Student: The target is a von Hippel-Lindau disease tumour suppressor beta domain-containing protein from Alcaligenaceae, possibly just one domain: MKRSLPVLPCEHEASLASIESHTPTEVTFLNDSDERVTVYWLGFDGNRVKYMDLAAGGSYRQQTYLSHPWVVAGANDRCLGLYLPRATRGVAVVGSPATR

The starting design is an antibody Fv: VH: EVQLLESGPELVRLGASVKVSCKASGYSFDNYLMYWVKQSHGKSLEWIGYIYELFDLLSYNQKFKGKATLTVDKSSSTAFMHLNSLTSEDSAVYYCARTRGSRALKQLQEYWGQGTSVTVSS VL: DIVMTQAAPSVPVTPGESVSISCRSSKSLVGPFETMSAYWFLQRPGQSPQLLIYRTSKRFSGVPDRFSGSGSGTAFTLRISKVEAEDVGVYYCMQASEEPYTFGGGTKLDVK

Modelled complex:
């Protein structure tokens, strides 16, 4: 059973980057919005690296690591939310605020 | 300017416990990976473990499991390391450190505390 | 555990000369994303360690460009060109490729 991942506000993007890659985990991205979104990994320099375009209602599983933040962007690459992987596999729900 | 302030020197009895503190100033504590390092006199550095609150991550070097317990108090921006069942092998300087990568800063941030000397006496 | 070996416990050097400090890992540090998580620290007498190089070759903020790092798999090098008197201290390599993270034994740079 998977839990929704916490969502951070987009103003945090500039202060985040991936750190180390030794504890694997998984995130399922679920686009619960009415628009196409793009899923980005924030690399070790904090730059966006594209992994997937996800149609409205679409989902996919993404292998990742603890300490690796992800960005989901909408139209014009506008950040919609930041997602932080957890040791317990979780779901990044795009279009709904996370509850912490 | 010092950004991590560790608690002062400790002289403790064999078999007792000690709690070392590491206070961060002026920052959100949960945005940093906080780790601890032991340096015995005249010896190299040993990684103890780390906490990364933002990702709910806590990890220990197996050598220090059962010896060290790492915790944080977000309200005081203070990290703690508890050492139990002290022996002479635990006499060392203990450092806290924090690290964060950031695109906005265009560089890695890394800061170290000044070190806490722990001396275990019989 | 990955063992980090610095074979030279000390290196004498004259100011203005260049020096290389070597570190070997018991296991390849090549990880996901083709990264090599090797780090270099300087500990000056009476001070906390300070980061010089991260991820094998990236210079930490404020570190002069006379410091450079390189490496491949299990062999890593810190190079200091035009050594200055302030470079005195002990240099430690560290790996963060797998837990537990481990340090080398240190190499003292004895600046004459």
């Amino acid at each position: 059973m998977k839990r929704s991942l916490p969502v951070l506000p987009c103003e945090h993007e500039a202060s985040l980057a991936s750190i180390e890659s030794h504890t694997p985990t998984e995130v399922t991205f679920l686009n619960d919005s009415d628009e196409r979104v793009t899923v980005y990994w924030l690399g070790f320099d904090g730059n966006r690296v594209k992994y997937m375009d996800l149609a409205a209602g679409g989902s996919y599983r993404q292998q990742t690591y603890l300490s690796h933040p992800w960005v989901v962007a909408g139209a014009n690459d506008r950040c919609l939310g930041l997602y932080l992987p957890r040791a317990t596999r979780g779901v990044a729900v795009v279009g709904s605020p996370a509850t912490r | 300017e010092v950004q991590l302030l560790e608690s002062g020197p400790e002289l403790v009895r064999l078999g007792a416990s000690v709690k070392v503190s590491c206070k961060a100033s002026g920052y959100s504590f949960d945005n940093y990976l906080m780790y601890w390092v032991k340096q015995s006199h005249g010896k190299s550095l040993e990684w103890i473990g780390y906490i990364y609150e933002l990702f709910d991550l806590l990890s220990y070097n197996q050598k220090f499991k059962g010896k060290a317990t790492l915790t944080v108090d977000k309200s005081s921006s203070t990290a703690f390391m508890h050492l139990n069942s002290l022996t002479s092998e635990d006499s060392a300087v203990y450092y806290c450190a924090r690290t964060r990568g950031s695109r906005a800063l265009k560089q890695l941030q890394e800061y170290w505390g000044q070190g806490t000397s722990v001396t275990v006496s019989s | 555990d990955i063992v980090m070996t610095q074979a030279a416990p000390s290196v004498p050097v004259t100011p203005g000369e260049s020096v290389s400090i070597s570190c070997r890992s018991s296991k390849s540090l090549v990880g996901p994303f083709e990264t090599m998580s090797a780090y270099w620290f300087l500990q000056r007498p009476g001070q906390s360690p300070q980061l010089l190089i991260y991820r094998t070759s990236k210079r930490f903020s404020g570190v002069p460009d006379r410091f450079s790092g390189s490496g491949s798999g299990t062999a890593f090098t810190l190079r200091i060109s035009k050594v200055e008197a302030e470079d005195v201290g002990v240099y430690y390599c560290m790996q963060a490729s797998e837990e537990p993270y481990t340090f080398g034994g240190g190499t003292k740079l004895d600046v004459k």

How does it sit?

Tutor: Heavy-chain (HC) CDR-H2 covers the target loops around Ser67 and Leu84, while CDR-H3 meets the helix at Ala14. Light-chain (LC) loops reach Glu20, His22 and an aromatic patch around Phe44. Numbering is sequential along each chain, and residues without HC or LC are the target's. Structures and binding changes here come from a prediction model's assessment of each interface, not from measurement.

Student: What if a round swaps HC phenylalanine 55 to tyrosine, glycine 101 to valine, arginine 103 to threonine and alanine 104 to glutamate?

Tutor: HC Phe55 lies against Pro69 and Leu84, HC Gly101 grazes Ala17, HC Arg103 salt-bridges Glu13, and HC Ala104 bonds to Ala14's backbone. The variant scores below the start, our reference. No reliable pose emerges, though losing the salt bridge may matter.

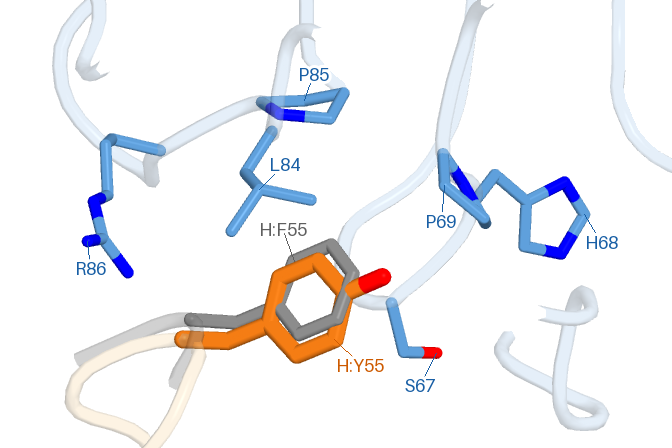
HC phenylalanine 55 to tyrosine near Pro69 and Leu84, with the old side chain gray, the new orange and target residues blue. In every panel, a dashed line is a polar contact in that particular model; a bond that most other predictions lack is treated as absent in the text.

Student: And HC tyrosine 52 to phenylalanine, phenylalanine 55 to tyrosine and arginine 103 to threonine, with LC serine 37 to leucine?

Tutor: HC Tyr52 touches Ile19 and Ser67, and LC Ser37 hydrogen-bonds to Glu20. This scores far below the reference. Its placement is uncertain, but leucine cannot supply that bond.

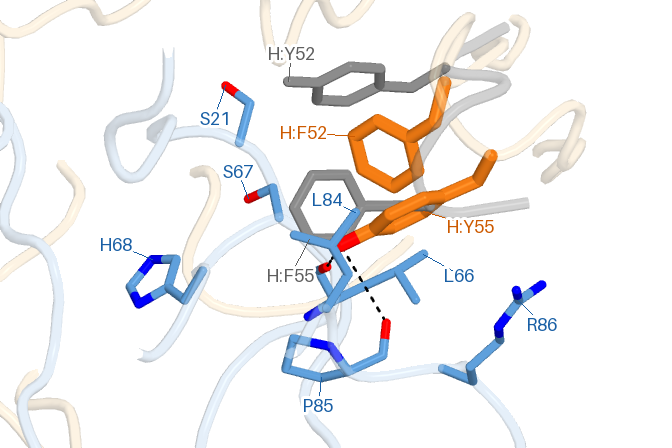
HC phenylalanine 55 to tyrosine and tyrosine 52 to phenylalanine, near Ser67 and Leu84.

Student: What about HC tyrosine 52 to asparagine, leucine 57 to isoleucine and serine 102 to aspartate, with LC lysine 58 to leucine?

Tutor: HC Leu57 meets Leu66, HC Ser102 bonds to Ala14's backbone, and LC Lys58 brushes Asp45. The result is a poorer predicted binder, with no dependable pose to explain why.

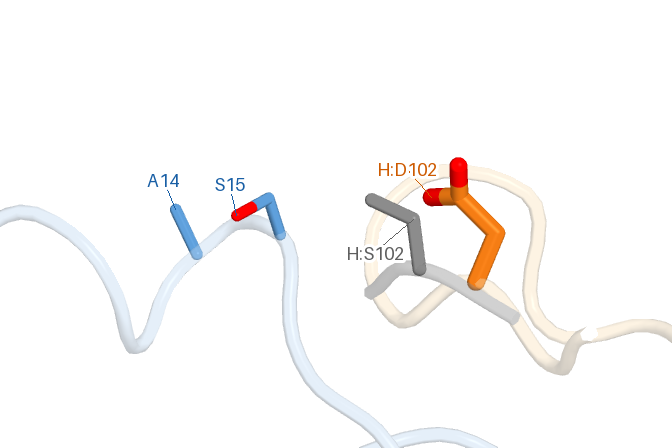
HC serine 102 to aspartate, beside Ala14 and Ser15.

Student: HC glycine 101 to glutamate, with LC arginine 55 to lysine?

Tutor: The glycine barely reaches the target; the arginine rests on Phe44. The pair is expected to hurt greatly. The pose is unresolved, though nearby Asp45 might repel glutamate.

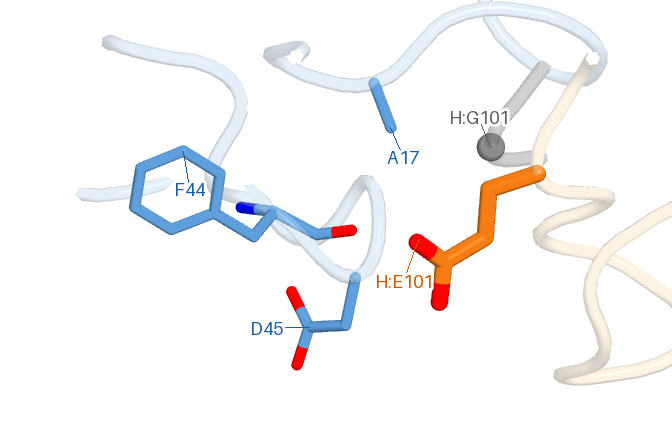
HC glycine 101 to glutamate, with Ala17, Phe44 and Asp45.

Student: HC leucine 54 to tyrosine, phenylalanine 55 to tyrosine and glycine 101 to valine?

Tutor: HC Leu54 nestles against Leu8 and Leu84, beside HC Phe55. This is inferior by the score. Three larger side chains could crowd the interface, but no trustworthy pose confirms it.

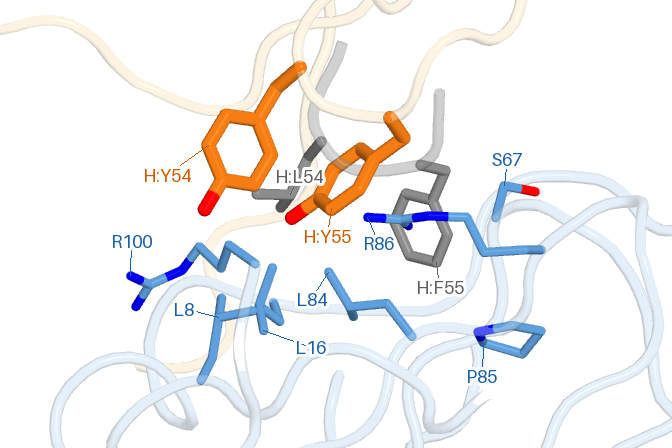
HC phenylalanine 55 and leucine 54, each to tyrosine, laid onto the earlier pose near Leu8 and Leu84.

Student: HC arginine 103 to leucine, with LC phenylalanine 33 to leucine, serine 37 to methionine and tyrosine 39 to leucine?

Tutor: LC Phe33 sits among Trp41, Phe44, Tyr65 and His68; LC Ser37 and LC Tyr39 bond to Glu20. By the model, this is much less likely to bind. It has no settled pose, plausibly because greasy side chains replace the partners of Glu13 and Glu20.

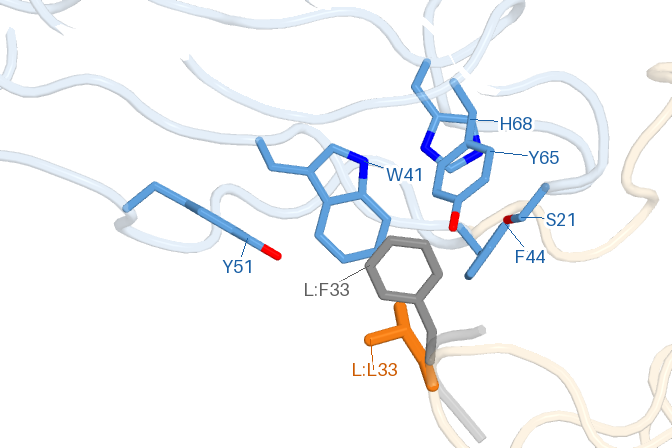
LC phenylalanine 33 to leucine, laid onto the earlier pose near Trp41, Phe44 and Tyr65.

Student: HC phenylalanine 55 to serine and arginine 103 to tryptophan, with LC lysine 58 to tyrosine and tyrosine 101 to glycine?

Tutor: LC Tyr101 stacks against and hydrogen-bonds to His22, and the others sit as before. The variant scores far below the reference. Its position is unclear; removing two contacting rings probably costs packing.

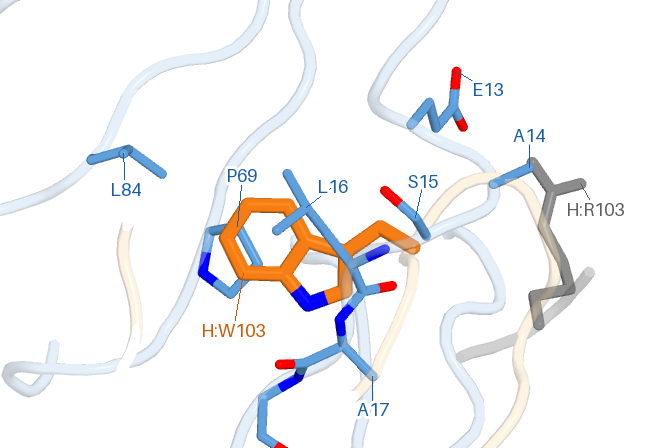
HC arginine 103 to tryptophan, laid onto the earlier pose near Glu13 and Ala14.

Student: HC asparagine 31 to tyrosine, leucine 33 to phenylalanine and leucine 57 to aspartate, with LC threonine 56 to valine?

Tutor: HC Leu33 touches Ile19 and HC Leu57 touches Leu66; the other two make no lasting contact. This is a better predicted binder and becomes the reference. HC Asp57 hydrogen-bonds to Ser21 and Ser67, HC Phe33 keeps Ile19, and HC Tyr31 skims His12 and Leu16. The added bonds may help, though no swap is isolated.

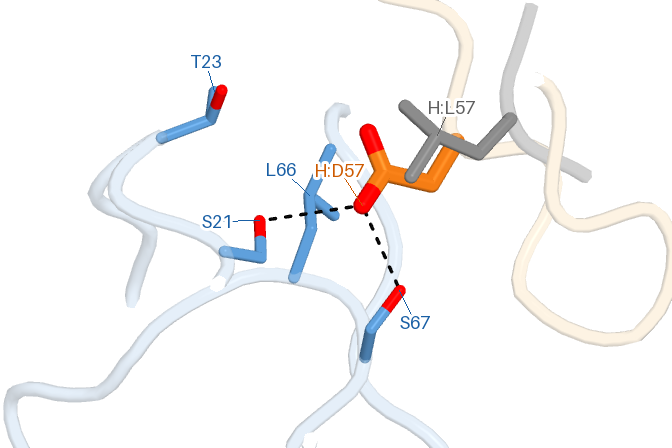
HC leucine 57 to aspartate, with Ser21, Leu66 and Ser67.

Student: HC glycine 101 to valine, with LC serine 37 to histidine?

Tutor: The glycine skims Ser15 to Ala17, and the serine bonds to Glu20. Superior by the score, the pair is carried forward. HC Val101 packs against Ala17 and Asp45, while LC His37 keeps the bond and adds Phe44. Better filling apparently outweighs some lost CDR-H3 bonds to Ala14.

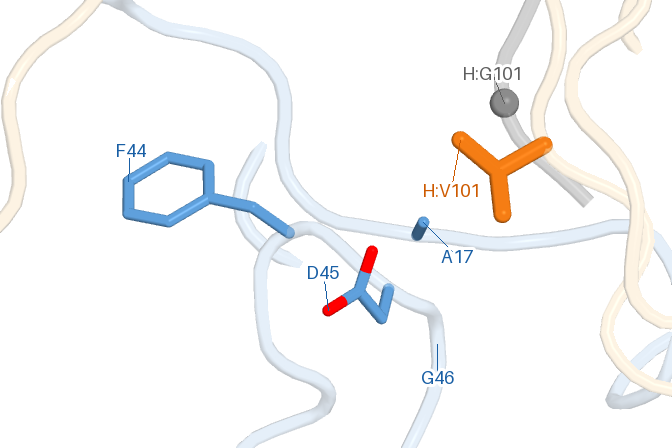
HC glycine 101 to valine, beside Ala17 and Asp45.

Student: Now HC leucine 54 and phenylalanine 55, both to tyrosine?

Tutor: Both touch Leu84, and the leucine's backbone now bonds to Arg86. These swaps are expected to hurt badly. No firm pose results; neighbouring tyrosines may be too bulky.

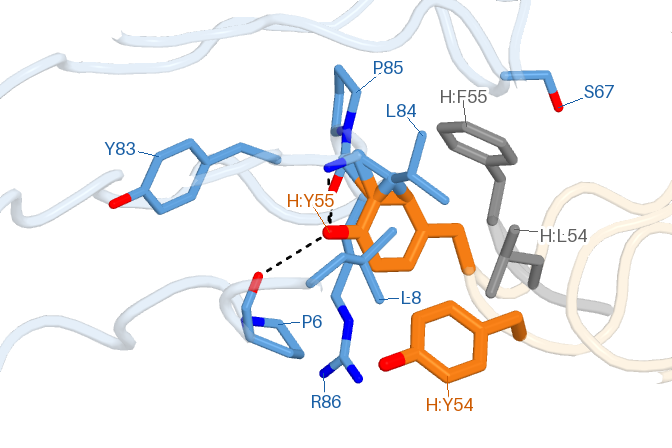
HC phenylalanine 55 and leucine 54, each to tyrosine, near Leu84 and Arg86.

Student: HC phenylalanine 55 to tyrosine and alanine 104 to glutamate, with LC glutamate 99 to leucine?

Tutor: HC Phe55 still spans Ser67 to Pro69, Leu84 and Pro85. HC Ala104 has lost contact, and LC Glu99 bonds to His22. This scores above the reference and replaces it.

The pose shifts: HC Tyr55 reaches Leu5 and Pro6 and hydrogen-bonds to Leu84's backbone. HC Glu104 makes a backbone bond with Ala14, LC Leu99 packs against His22, and CDR-H1 settles onto Leu16. Tyrosine can evidently fit at HC 55, which casts suspicion on HC Tyr54 in the previous round.

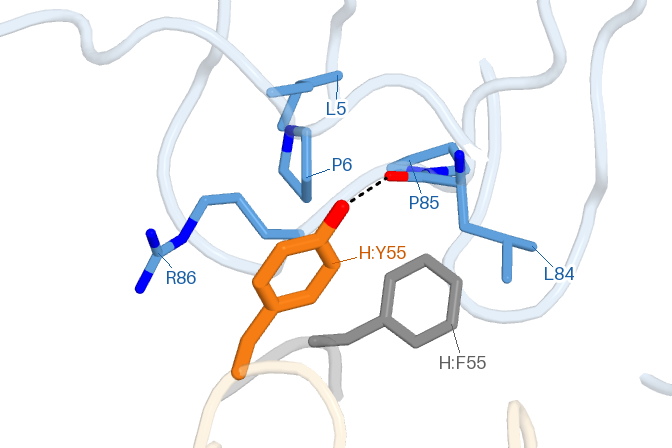
HC phenylalanine 55 to tyrosine near Leu5, Pro6 and Leu84, with the old binder laid onto the new pose.

Student: HC tyrosine 52 to phenylalanine and arginine 100 to glycine, with LC methionine 36 to asparagine?

Tutor: Only the tyrosine has a steady contact, now Leu66. The variant is far inferior by the score. HC Phe52 moves to Ser67, and CDR-H1 loses contacts with Leu8, Leu16 and Leu84. Glycine might loosen CDR-H3, but the contacts don't establish a cause.

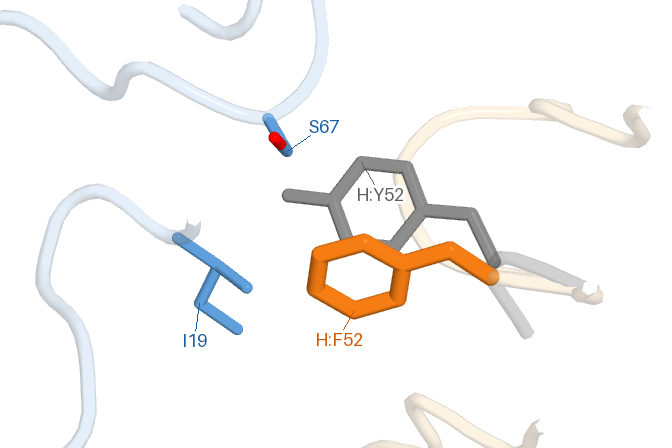
HC tyrosine 52 to phenylalanine near Ile19 and Ser67, with the old binder laid onto the new pose.

Student: HC tyrosine 32 to arginine, with LC phenylalanine 33 to glutamate, threonine 35 to alanine and tyrosine 39 to phenylalanine?

Tutor: HC Tyr32 covers Leu16 and Ile19 and bonds to Ala17's backbone. The LC residues meet the aromatic patch, Phe44 and Glu20, respectively. This is a much poorer predicted binder. HC Arg32 disengages, LC Glu33 keeps only Trp41 while bonding to Tyr51, and LC Phe39 cannot bond to Glu20. Charges probably suit these hydrophobic surfaces poorly.

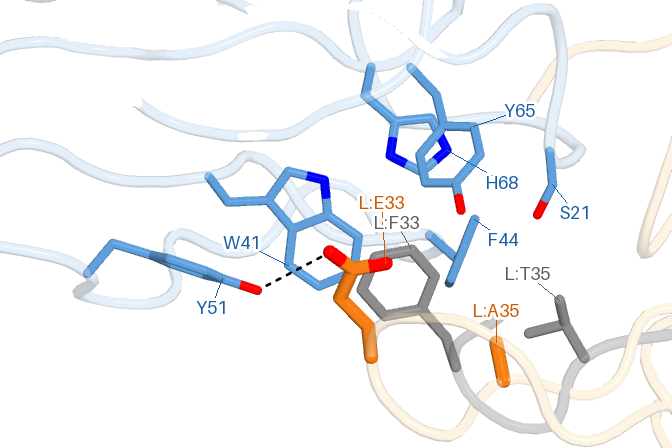
LC phenylalanine 33 to glutamate and threonine 35 to alanine, near Trp41, Phe44 and Tyr51.

Student: HC threonine 99 to valine and arginine 103 to tyrosine?

Tutor: They touch Ile19 and Ala14, respectively. Binding is far less likely, by the model, and no convincing pose explains it. The arginine's Glu13 salt bridge is already absent from the reference.

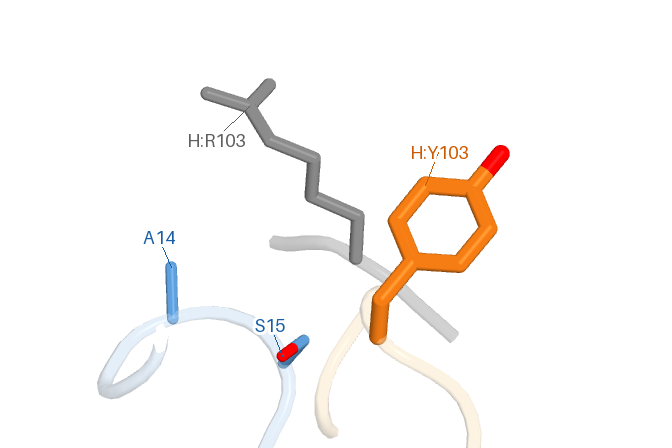
HC arginine 103 to tyrosine, beside Ala14 and Ser15.

Student: HC aspartate 57 to tyrosine and glutamate 104 to leucine, with LC histidine 37 to phenylalanine?

Tutor: These now bond to the backbone of Ala87, Ala14 and Ile19, respectively. The variant scores far below the reference. HC Tyr57 rests on Leu66, HC Leu104 disengages, and LC Phe37 packs without bonding. Those lost bonds, and HC Tyr32's release of Leu16, probably contribute.

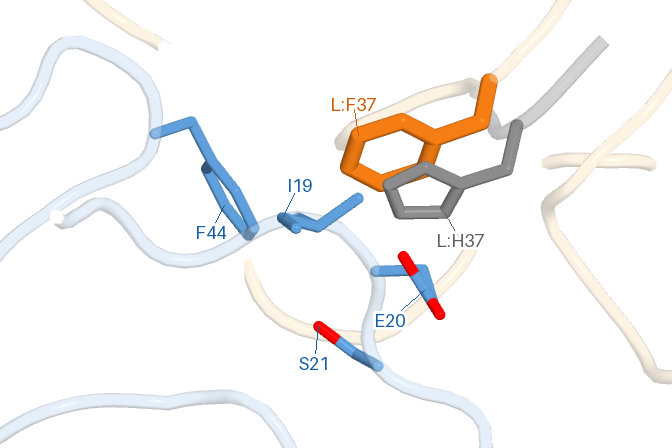
LC histidine 37 to phenylalanine, with Ile19, Glu20 and Phe44.

Student: HC tyrosine 31 to leucine and tyrosine 52 to tryptophan, with LC phenylalanine 33 to methionine and glutamate 98 to lysine?

Tutor: HC Tyr31 now packs against Leu8, Leu16 and Leu84 and bonds to His12. HC Tyr52 meets Leu66, LC Phe33 fills the aromatic patch, and LC Glu98 brushes His22. The set is expected to hurt considerably. HC Leu31 scarcely makes contact, HC Trp52 turns to Ile19 and Ser67, and LC Met33 loses Phe44. CDR-H1's weakened hold is a likely factor.

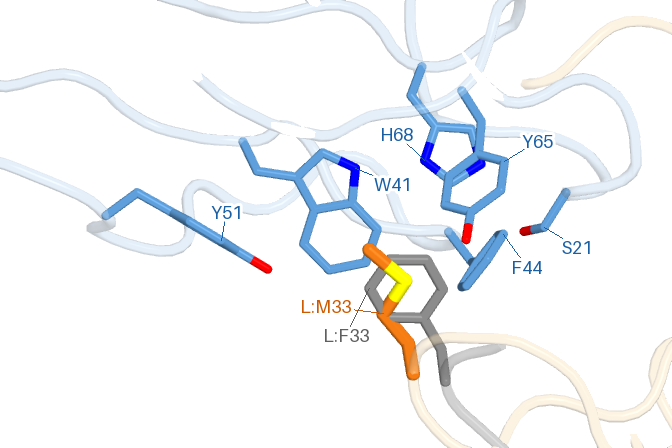
LC phenylalanine 33 to methionine, among Trp41, Phe44 and Tyr65.

Student: HC tyrosine 50 to arginine, aspartate 57 to leucine and valine 101 to leucine, with LC phenylalanine 33 to tyrosine?

Tutor: HC Tyr50 grazes His22, HC Asp57 bonds to Ala87, HC Val101 meets Ser15 and Ala17, and LC Phe33 sits as before. By the score, this is far inferior. The pose shifts, HC Leu57 moves to Leu66 and HC Leu101 to Asp45, and CDR-H1 again loses contacts. LC Tyr33 keeps its aromatic neighbours, so the HC swaps seem likelier causes.

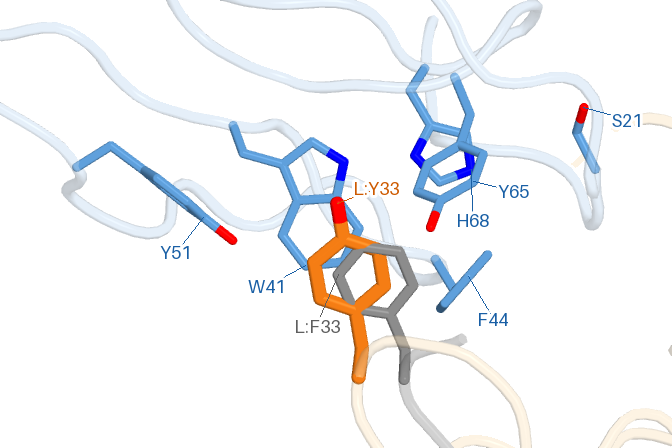
LC phenylalanine 33 to tyrosine, among Trp41, Phe44 and Tyr65.

Student: Which design comes out best?

Tutor: The reference from round eleven, which scores far above the start and has a confidently predicted interface: VH: EVQLLESGPELVRLGASVKVSCKASGYSFDYYFMYWVKQSHGKSLEWIGYIYELYDDLSYNQKFKGKATLTVDKSSSTAFMHLNSLTSEDSAVYYCARTRVSRELKQLQEYWGQGTSVTVSS VL: DIVMTQAAPSVPVTPGESVSISCRSSKSLVGPFETMHAYWFLQRPGQSPQLLIYRVSKRFSGVPDRFSGSGSGTAFTLRISKVEAEDVGVYYCMQASELPYTFGGGTKLDVK

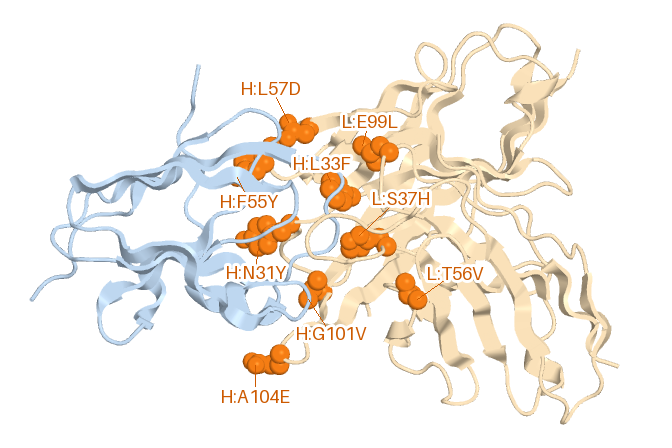
The final complex, target pale blue and binder pale orange, with side chains that differ from the start as orange spheres.

Student: What does this target want from a binder?

Tutor: The predictions favor aromatic rings on its hydrophobic surfaces: HC Tyr31, Tyr32 and Phe33 across Leu8, Leu16 and Ile19, HC Tyr55 by Leu84, and LC Phe33 among Trp41, Phe44 and Tyr65. They favor compact packing from HC Leu54 and HC Val101, and hydrogen bonders elsewhere: HC Asp57 at Ala87, LC His37 and LC Tyr39 at Ile19 and Glu20, and LC Tyr101 at His22.

They disfavor charges replacing those rings, greasy replacements for the hydrogen bonders, tyrosines at both HC 54 and 55, and changes that pull CDR-H1 off Leu16. Variants replacing HC Tyr52 or HC Arg103 all score lower too. Since swaps always come in groups, each single-position lesson remains an inference.